The target was a DUF1499 domain-containing protein from an unclassified Endozoicomonas.

Target sequence (possibly a single domain of the protein): MSCPDTPNCVSSQATGDQYIAPLVAPESTSKSNTPEIKQTLIDILSRWPRTEVTSNKNNIITAVISSRWMGFKDDLVLVVNNDESVDVRSSSRTGHYDFGVNRERVEELRGDLTR

Starting minibinder sequence: EKELIKEVASLISFVVSVLNNGPTKKSLKEIFKRMNRIYKKAKKASKKLRSTTLQILKLIFQLMFQ

Here is the predicted structure of the unmutated complex.
């Protein structure tokens, strides 16, 4: 999962300013299997405003976040790895500057996951 | 530096006015245009002013465009 050369994308597989750390399962869930963390992520995303989980097949979760008034759409892709780390990409479909919103979205998800 | 601060204050006032009157496609496009202009100017500002300005822009974006 890579980013285009625009400031409105962050990825755990990008470099430089677009890099963001993968998500990690909470330590209290040691030996938890992939379905448990996957379901936790889906539950969190289901509570987010204007967010639709568009696929949850295999170890991959995709979601679309829609803006309130302008019809902007952001894409979120999560890949749950065998070691229960989660590779992530958050990106905007349109525009150039996202003013840090894609990074903040991933950090919010990280916080919700480790609570 | 004083000019950037004035532009940020003007943008905030405009956002409040738009929220009071109800956002329209035209008013949202104008907010976004001003945000982009301010963003470009903020990159040349002192570290403290740049950081504050970018945080304000992020909050406006979240409020109006998320």
């Amino acid at each position: 999962m890579s980013c285009p050369d625009t400031p409105n994308c962050v990825s755990s597989q990008a470099t430089g300013d677009q890099y963001i750390a993968p998500l990690v399962a909470p330590e209290s869930t040691s030996k938890s299997n992939t379905p448990e963390i996957k379901q936790t992520l889906i539950d969190i995303l289901s509570r987010w405003p204007r967010t639709e989980v568009t696929s949850n097949k295999n170890n991959i979760i995709t979601a679309v976040i829609s803006s309130r008034w302008m019809g902007f759409k952001d894409d979120l892709v999560l890949v749950v790895n065998n070691d229960e780390s989660v590779d992530v990409r958050s990106s905007s479909r349109t525009g150039h500057y996202d003013f840090g919103v894609n990074r903040e979205r991933v950090e919010e998800l990280r916080g919700d996951l480790t609570r | 530096e004083k000019e950037l601060i004035k532009e940020v204050a003007s943008l905030i006032s405009f956002v409040v006015s738009v929220l009071n009157n109800g956002p329209t496609k035209k008013s949202l496009k104008e907010i976004f245009k001003r945000m982009n202009r301010i963003y470009k100017k903020a990159k040349k500002a002192s570290k403290k002013l740049r950081s504050t300005t970018l945080q304000i822009l992020k909050l406006i974006f979240q409020l109006m465009f998320q």

All structures and outcomes here were predicted by computation, and none was checked by experiment.

Trial 1 made p.Leu28Met in helix 2 of the starting binder, which could not be placed reliably on the target, so Leu28 had no known partners. The variant was predicted to bind about as tightly as before. Its placement was just as uncertain, and the start remained the working design.

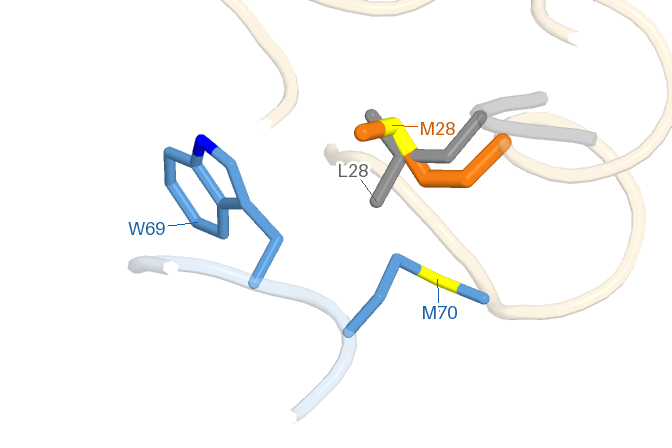
The p.Leu28Met edit near target Trp69 and Met70, with the old side chain in gray, the new one in orange and target residues in blue. Dashes in these pictures mark polar contacts in a single prediction; a bond that most other predictions lack is treated as absent in the text.

Trial 2 made p.Gln66Tyr at the binder's C-terminus, where no contacts could be assigned to the glutamine. This variant was predicted to bind more tightly and became the working design. It now had a defined position, with Tyr66 lying against target Ile65, Ser67, Asp74 and Val101, hydrogen bonding to Asp74 and making a backbone hydrogen bond to Arg50. A ring with a polar tip probably suited this partly nonpolar, partly charged patch.

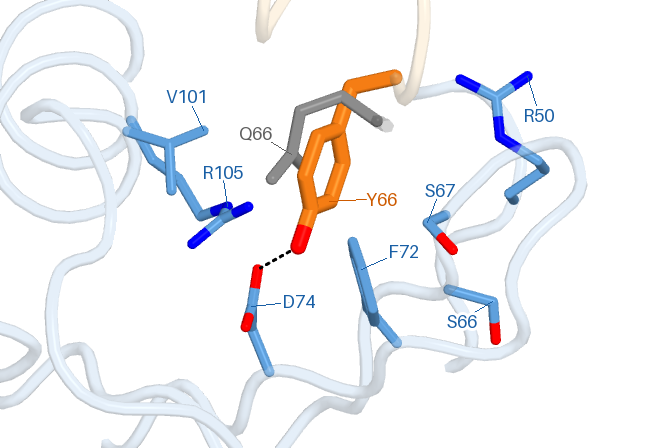
The p.Gln66Tyr edit among target residues including Arg50, Ser67, Asp74 and Val101.

In trial 3, p.Lys29Glu reversed the charge of a helix 2 residue that rested on target Met70. Predicted binding was essentially unchanged, and the edit was dropped. Glutamate also touched Met70, suggesting that charge mattered little there.

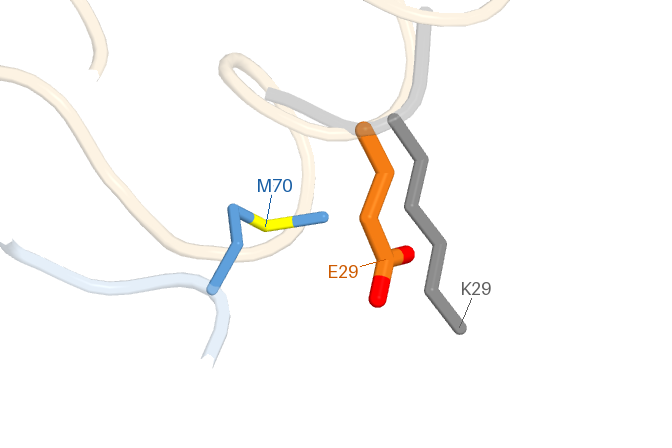
The p.Lys29Glu edit beside target Met70.

Trial 4 tested p.Tyr39Met in helix 2, where the tyrosine leaned on target Tyr97. The variant was predicted to bind about equally well and was not kept. Methionine reached both Tyr97 and Phe99 of the target. Binder Lys43 and Lys58 gained contact with target Tyr97 and Glu104 respectively, while binder Tyr66 left target Ile65, to no evident net benefit.

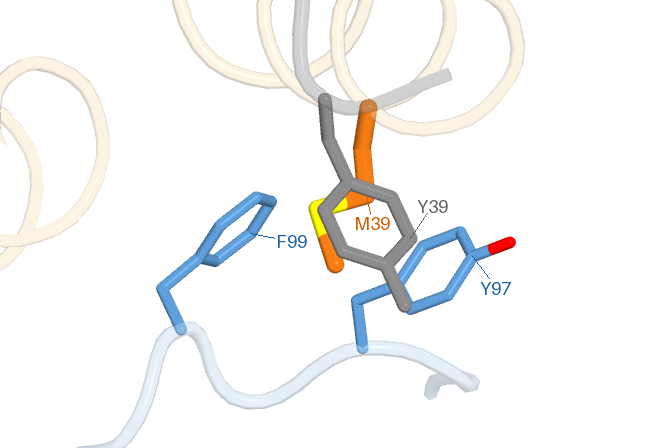
The p.Tyr39Met edit with target Tyr97 and Phe99.

Trial 5 repeated p.Leu28Met, now in a design where the leucine touched target Trp69 and Met70. This time the binder was predicted to bind more tightly, and the edit joined the working design. Methionine touched only Trp69, and binder Phe65 and Tyr66 lost packing against target Phe72 and Asp74 respectively, so the contacts did not explain the gain. Perhaps the edit could help only once Tyr66 had settled the binder in place.

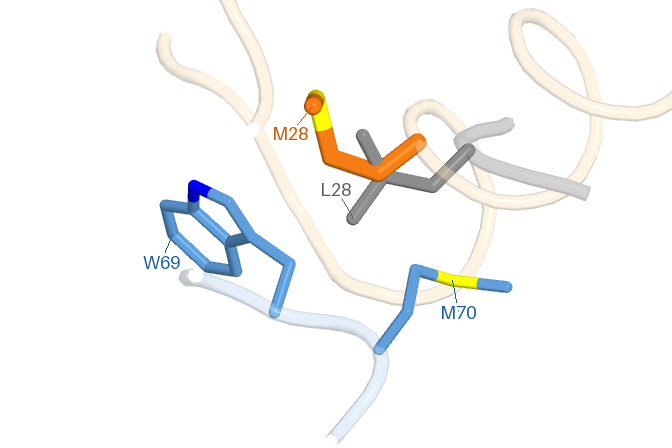
The p.Leu28Met edit next to target Trp69 and Met70.

Trial 6 combined p.Asn36Ile in helix 2 with p.Met64Phe in helix 3. The asparagine had grazed target Phe99, and the methionine target Arg68 and Trp69. The pair was predicted to bind more weakly and was discarded. Binder Ile36 lay against target Tyr97 and Phe99, binder Phe64 made a backbone hydrogen bond to target Trp69, and other contacts appeared elsewhere. These gains left the loss unexplained, and neither edit could be singled out.

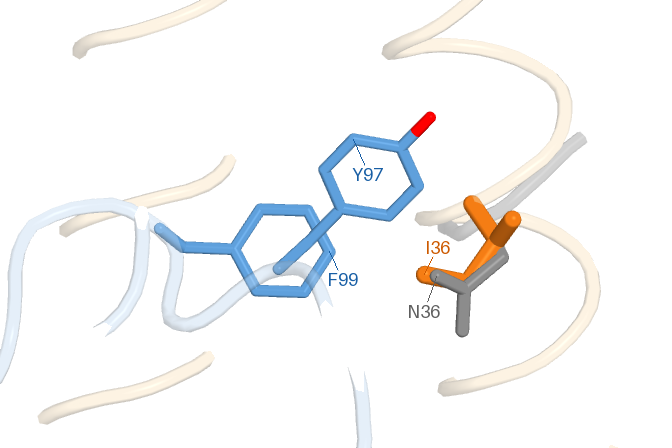
The p.Asn36Ile edit with target Tyr97 and Phe99.

In trial 7, p.Pro23Trp replaced a binder loop residue that sat against target Trp69. The result was predicted to bind more weakly, so proline stayed. Tryptophan reached target Arg68 as well as Trp69, but the rigidity that proline gave the loop may have been worth more than the added surface.

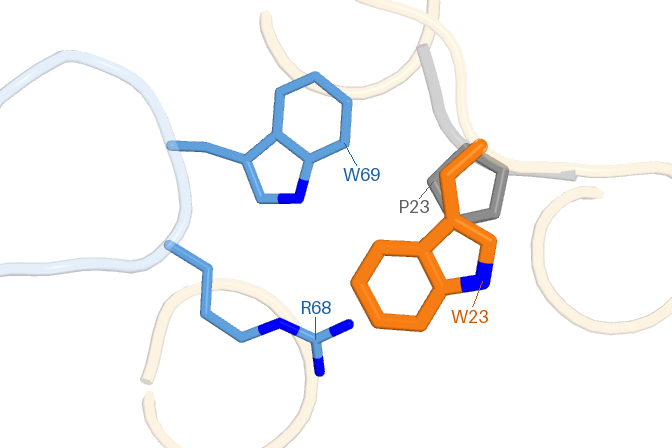
The p.Pro23Trp edit beside target Arg68 and Trp69.

Trial 8 paired p.Thr24Phe in that loop with p.Phe65Trp in helix 3. The threonine had only brushed target Trp69, while binder Phe65 touched target Met70 and shared a backbone hydrogen bond with target Arg68. The variant was predicted to bind far more weakly and was set aside. The new phenylalanine met target Trp69, and the new tryptophan kept the backbone bond while covering target Ser67, Trp69, Met70 and Phe72. Binder Pro23 and Lys29 lost their contacts, hinting that one or both larger rings displaced their neighbours.

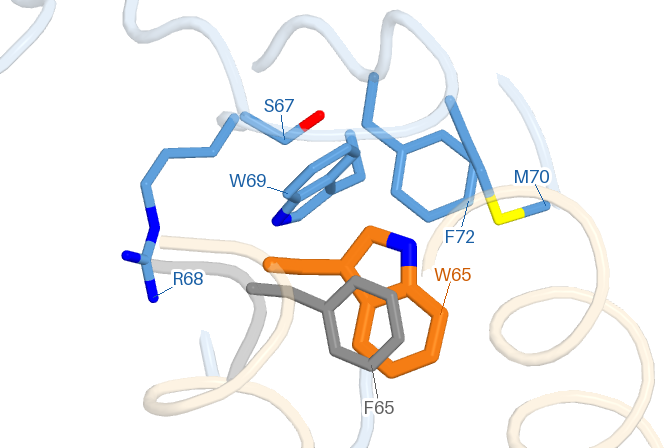
The p.Phe65Trp edit among target Ser67, Arg68, Trp69, Met70 and Phe72.

Trial 9 made p.Phe61Asp and p.Tyr66Gln. Binder Phe61, in helix 3, had nestled among target Phe72, Asp98, Phe99 and Val101, and Tyr66 had bonded to target Arg50 and Asp74. Predicted to bind far more weakly, this variant was rejected. It could no longer be placed reliably. Putting a charge in a largely nonpolar site and removing the terminal ring could each have contributed.

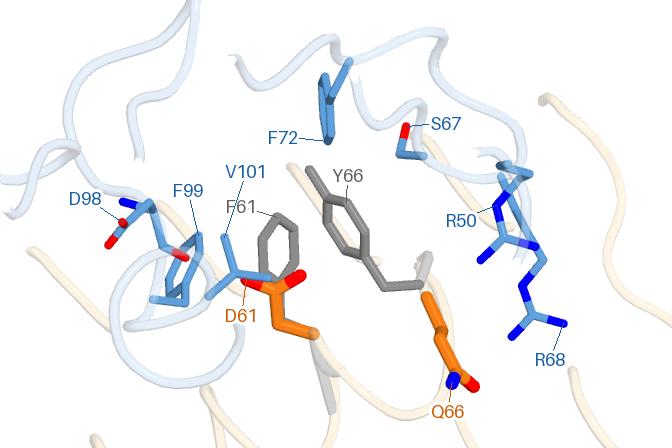
The p.Phe61Asp and p.Tyr66Gln edits, laid onto the earlier design's pose, near target Arg50, Phe72, Phe99 and Val101.

Trial 10 coupled p.Tyr66Gln, at the same terminal site, with p.Leu57Trp, where the helix 3 leucine touched target Phe99. Again the binder was predicted to bind far more weakly, and neither edit was kept. No dependable arrangement emerged, as with every design carrying Gln66, so the tryptophan's own effect remained unknown.

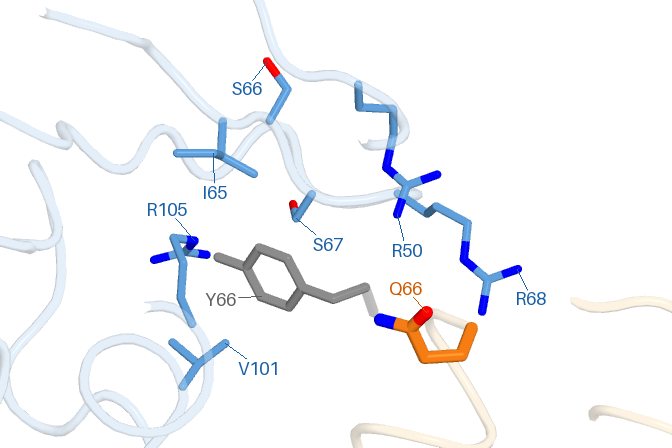
The p.Tyr66Gln edit, laid onto the earlier design's pose, near target Arg50, Ile65, Ser67 and Val101.

In trial 11, p.Tyr66Asn replaced the ring that lay on target Ile65, Ser67 and Val101 and bonded to Asp74. The variant was predicted to bind more weakly and was dropped. Asparagine retained only the backbone bond to target Arg50, probably being too short to span the patch.

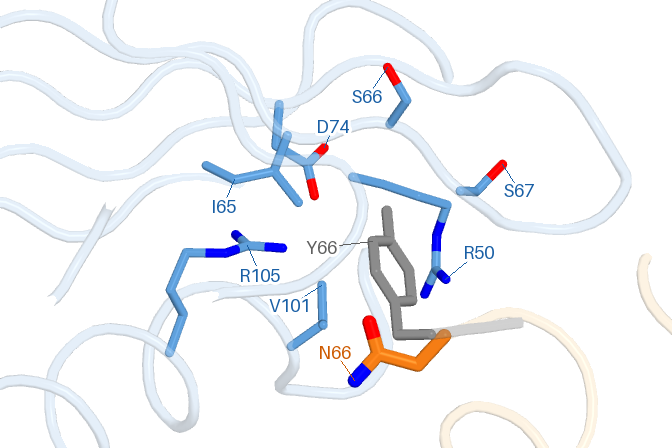
The p.Tyr66Asn edit with target Arg50, Ile65, Ser67, Asp74 and Val101.

Trial 12 introduced p.Met35Lys in helix 2, where methionine rested against target Phe99. The lysine variant was predicted to bind far more weakly and was not retained. Its position on the target became uncertain, plausibly because a charge was costly to bury beside that nonpolar ring.

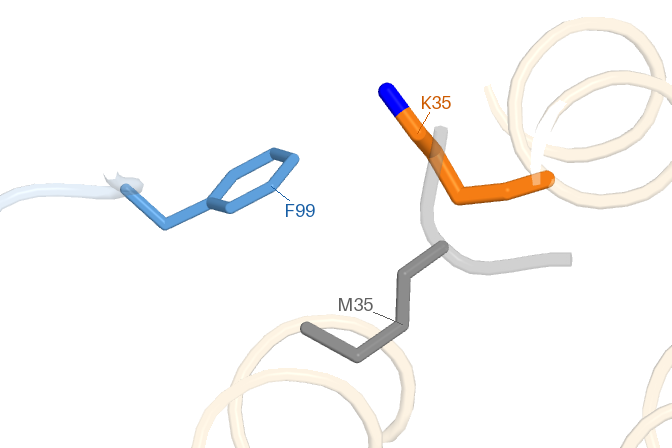
The p.Met35Lys edit beside target Phe99.

Trial 13 made p.Phe32Leu at a helix 2 residue that bridged target Met70, Phe72 and Phe99. With leucine the binder was predicted to bind more weakly, so phenylalanine stayed. Only the Phe72 contact survived, suggesting that the smaller side chain could not cover this hydrophobic surface.

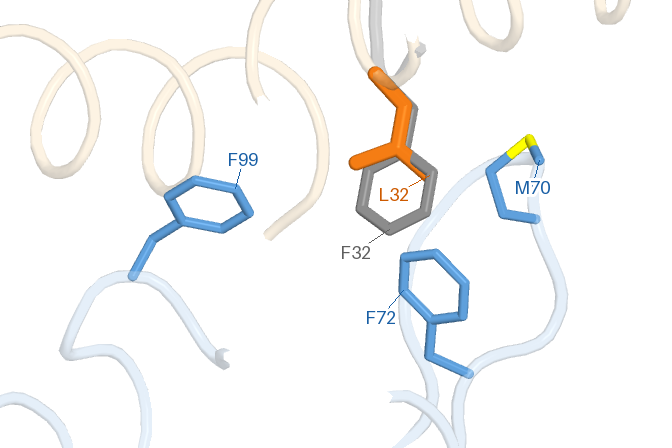
The p.Phe32Leu edit with target Met70, Phe72 and Phe99.

In trial 14, p.Phe61Trp enlarged the ring seated among target Phe72, Asp98, Phe99 and Val101. This design was predicted to bind far more weakly and was discarded. Tryptophan still touched Phe72, Phe99 and Val101 and hydrogen bonded to the Asp98 backbone, but binder Phe32 lost target Phe99. The extra bulk may have disturbed a close fit.

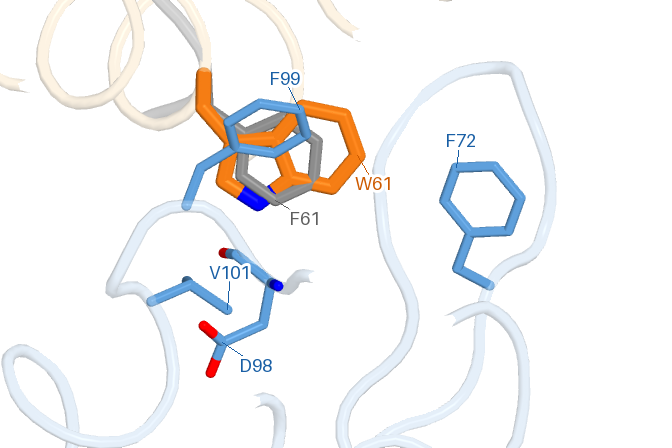
The p.Phe61Trp edit among target Phe72, Asp98, Phe99 and Val101.

Trial 15 tested p.Met64Trp, where methionine made only glancing contact with target Arg68 and Trp69. The variant was predicted to bind far more weakly, and the working design stood. A backbone hydrogen bond to target Trp69 appeared and binder Tyr66 regained packing against target Asp74, which did not account for the loss. Together with trial 6, the result suggested that aromatic rings fitted poorly here.

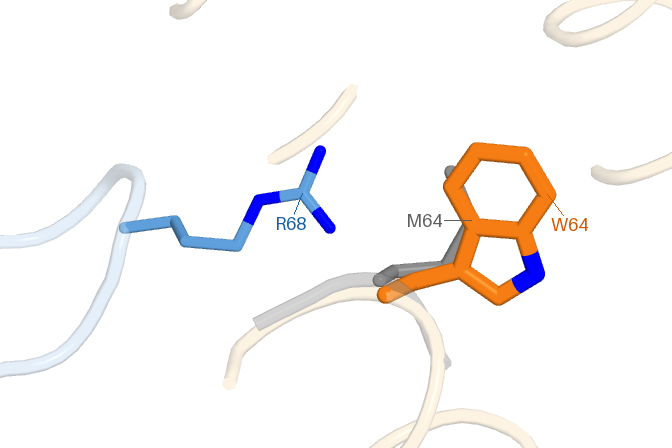
The p.Met64Trp edit beside target Arg68.

Trial 16 combined p.Met35Trp and p.Phe65Trp, at residues whose side chains had touched target Phe99 and Met70 respectively. The combination was predicted to bind far more weakly and was rejected. It had no trustworthy placement. Crowding was a plausible cause, but although both designs with binder Trp65 fared badly, neither isolated that edit.

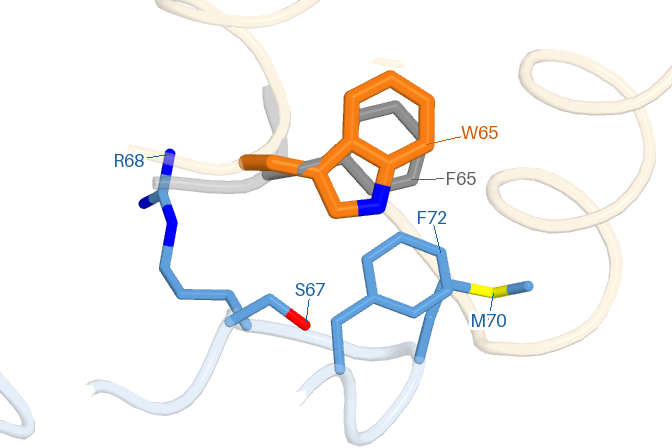
The p.Phe65Trp edit, laid onto the earlier design's pose, near target Ser67, Arg68, Met70 and Phe72.

In trial 17, p.Tyr66Phe removed the hydroxyl from the residue that hydrogen bonded to target Asp74. Without it the binder was predicted to bind more weakly, so tyrosine stayed. Phenylalanine preserved the contacts with target Arg50, Ile65, Ser67 and Val101 but not the Asp74 bond, which implied that the hydroxyl itself contributed.

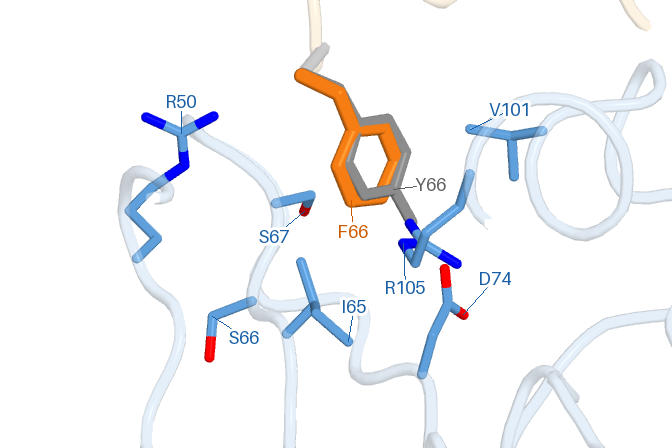
The p.Tyr66Phe edit with target Arg50, Ile65, Ser67, Asp74 and Val101.

Trial 18 made p.Phe32Ile at the ring spanning target Met70, Phe72 and Phe99. The variant was predicted to bind far more weakly and was dropped. Isoleucine merely skimmed Phe72, and new contacts from binder Met28, Asn36 and Tyr39 did not compensate. Branching close to the backbone, it probably reached the patch even less well than leucine.

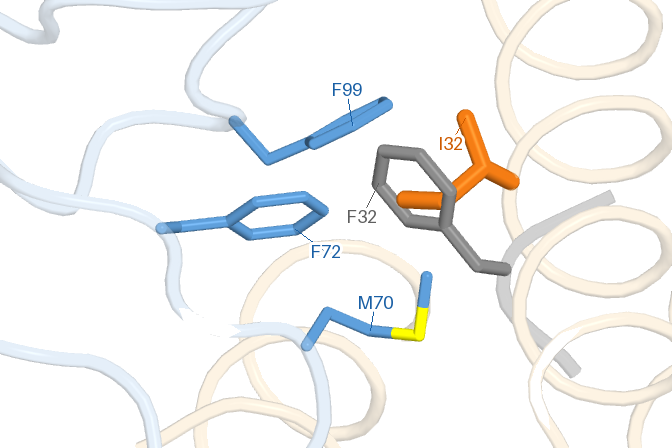
The p.Phe32Ile edit with target Met70, Phe72 and Phe99.

Trial 19 paired p.Tyr39Val with p.Lys58Leu. The tyrosine had touched target Tyr97, and the helix 3 lysine had formed a salt bridge with target Glu104. This variant was predicted to bind far more tightly and became the working design. Valine met target Tyr97 and Phe99, and leucine lay across target Phe99, Gly100, Val101 and Glu104. Binder Lys40 gained target Tyr97 and binder Phe65 gained target Trp69 and Phe72, while binder Lys29 left target Met70. Broader nonpolar packing probably outweighed the lost salt bridge, though neither edit was tested alone.

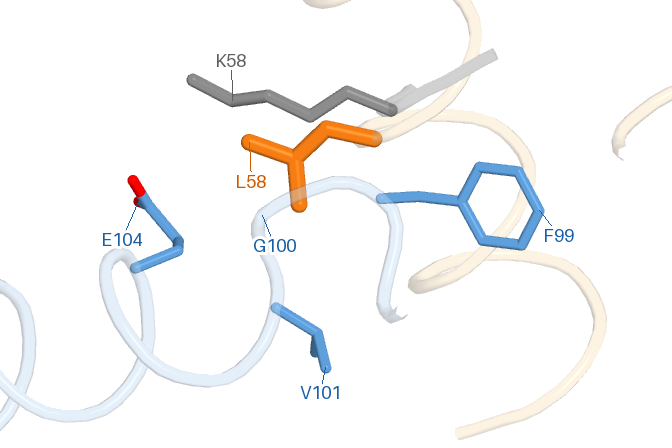
The p.Lys58Leu edit with target Phe99, Gly100, Val101 and Glu104.

That design was the best overall. It carried p.Leu28Met, p.Tyr39Val, p.Lys58Leu and p.Gln66Tyr, had a confidently modelled interface, and was predicted to bind far more tightly than the start.

Final sequence: EKELIKEVASLISFVVSVLNNGPTKKSMKEIFKRMNRIVKKAKKASKKLRSTTLQILLLIFQLMFY

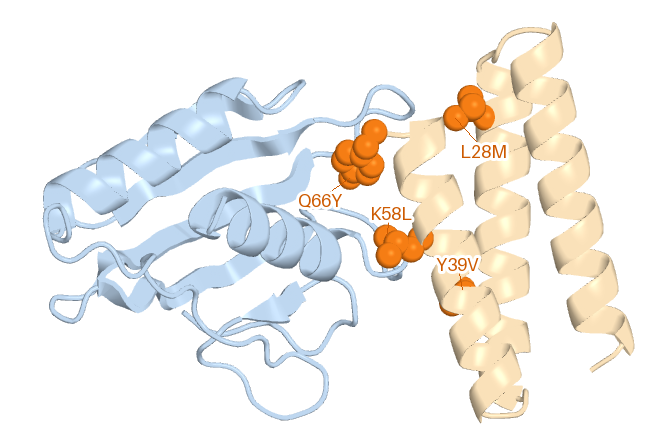
The final complex, with the target in pale blue, the binder in pale orange and side chains that differ from the start as orange spheres.

The predictions favored a binder that covered the target's surface around Phe72, Phe99 and Val101 with closely fitted nonpolar side chains. On the binder, that meant phenylalanine at 32 and 61 and methionine at 35, supported by Leu57 and the pairing of Val39 with Leu58. Binder Pro23, Met28 and Phe65 held the target loop around Trp69, with Phe65 also bonding to the backbone of target Arg68. At binder position 66 the predictions preferred tyrosine, apparently for both its ring and its hydrogen bond to target Asp74. They disfavored smaller side chains at 32, lysine at 35 and tryptophan at 23, 61 or 64, even where the larger ring brought new contacts.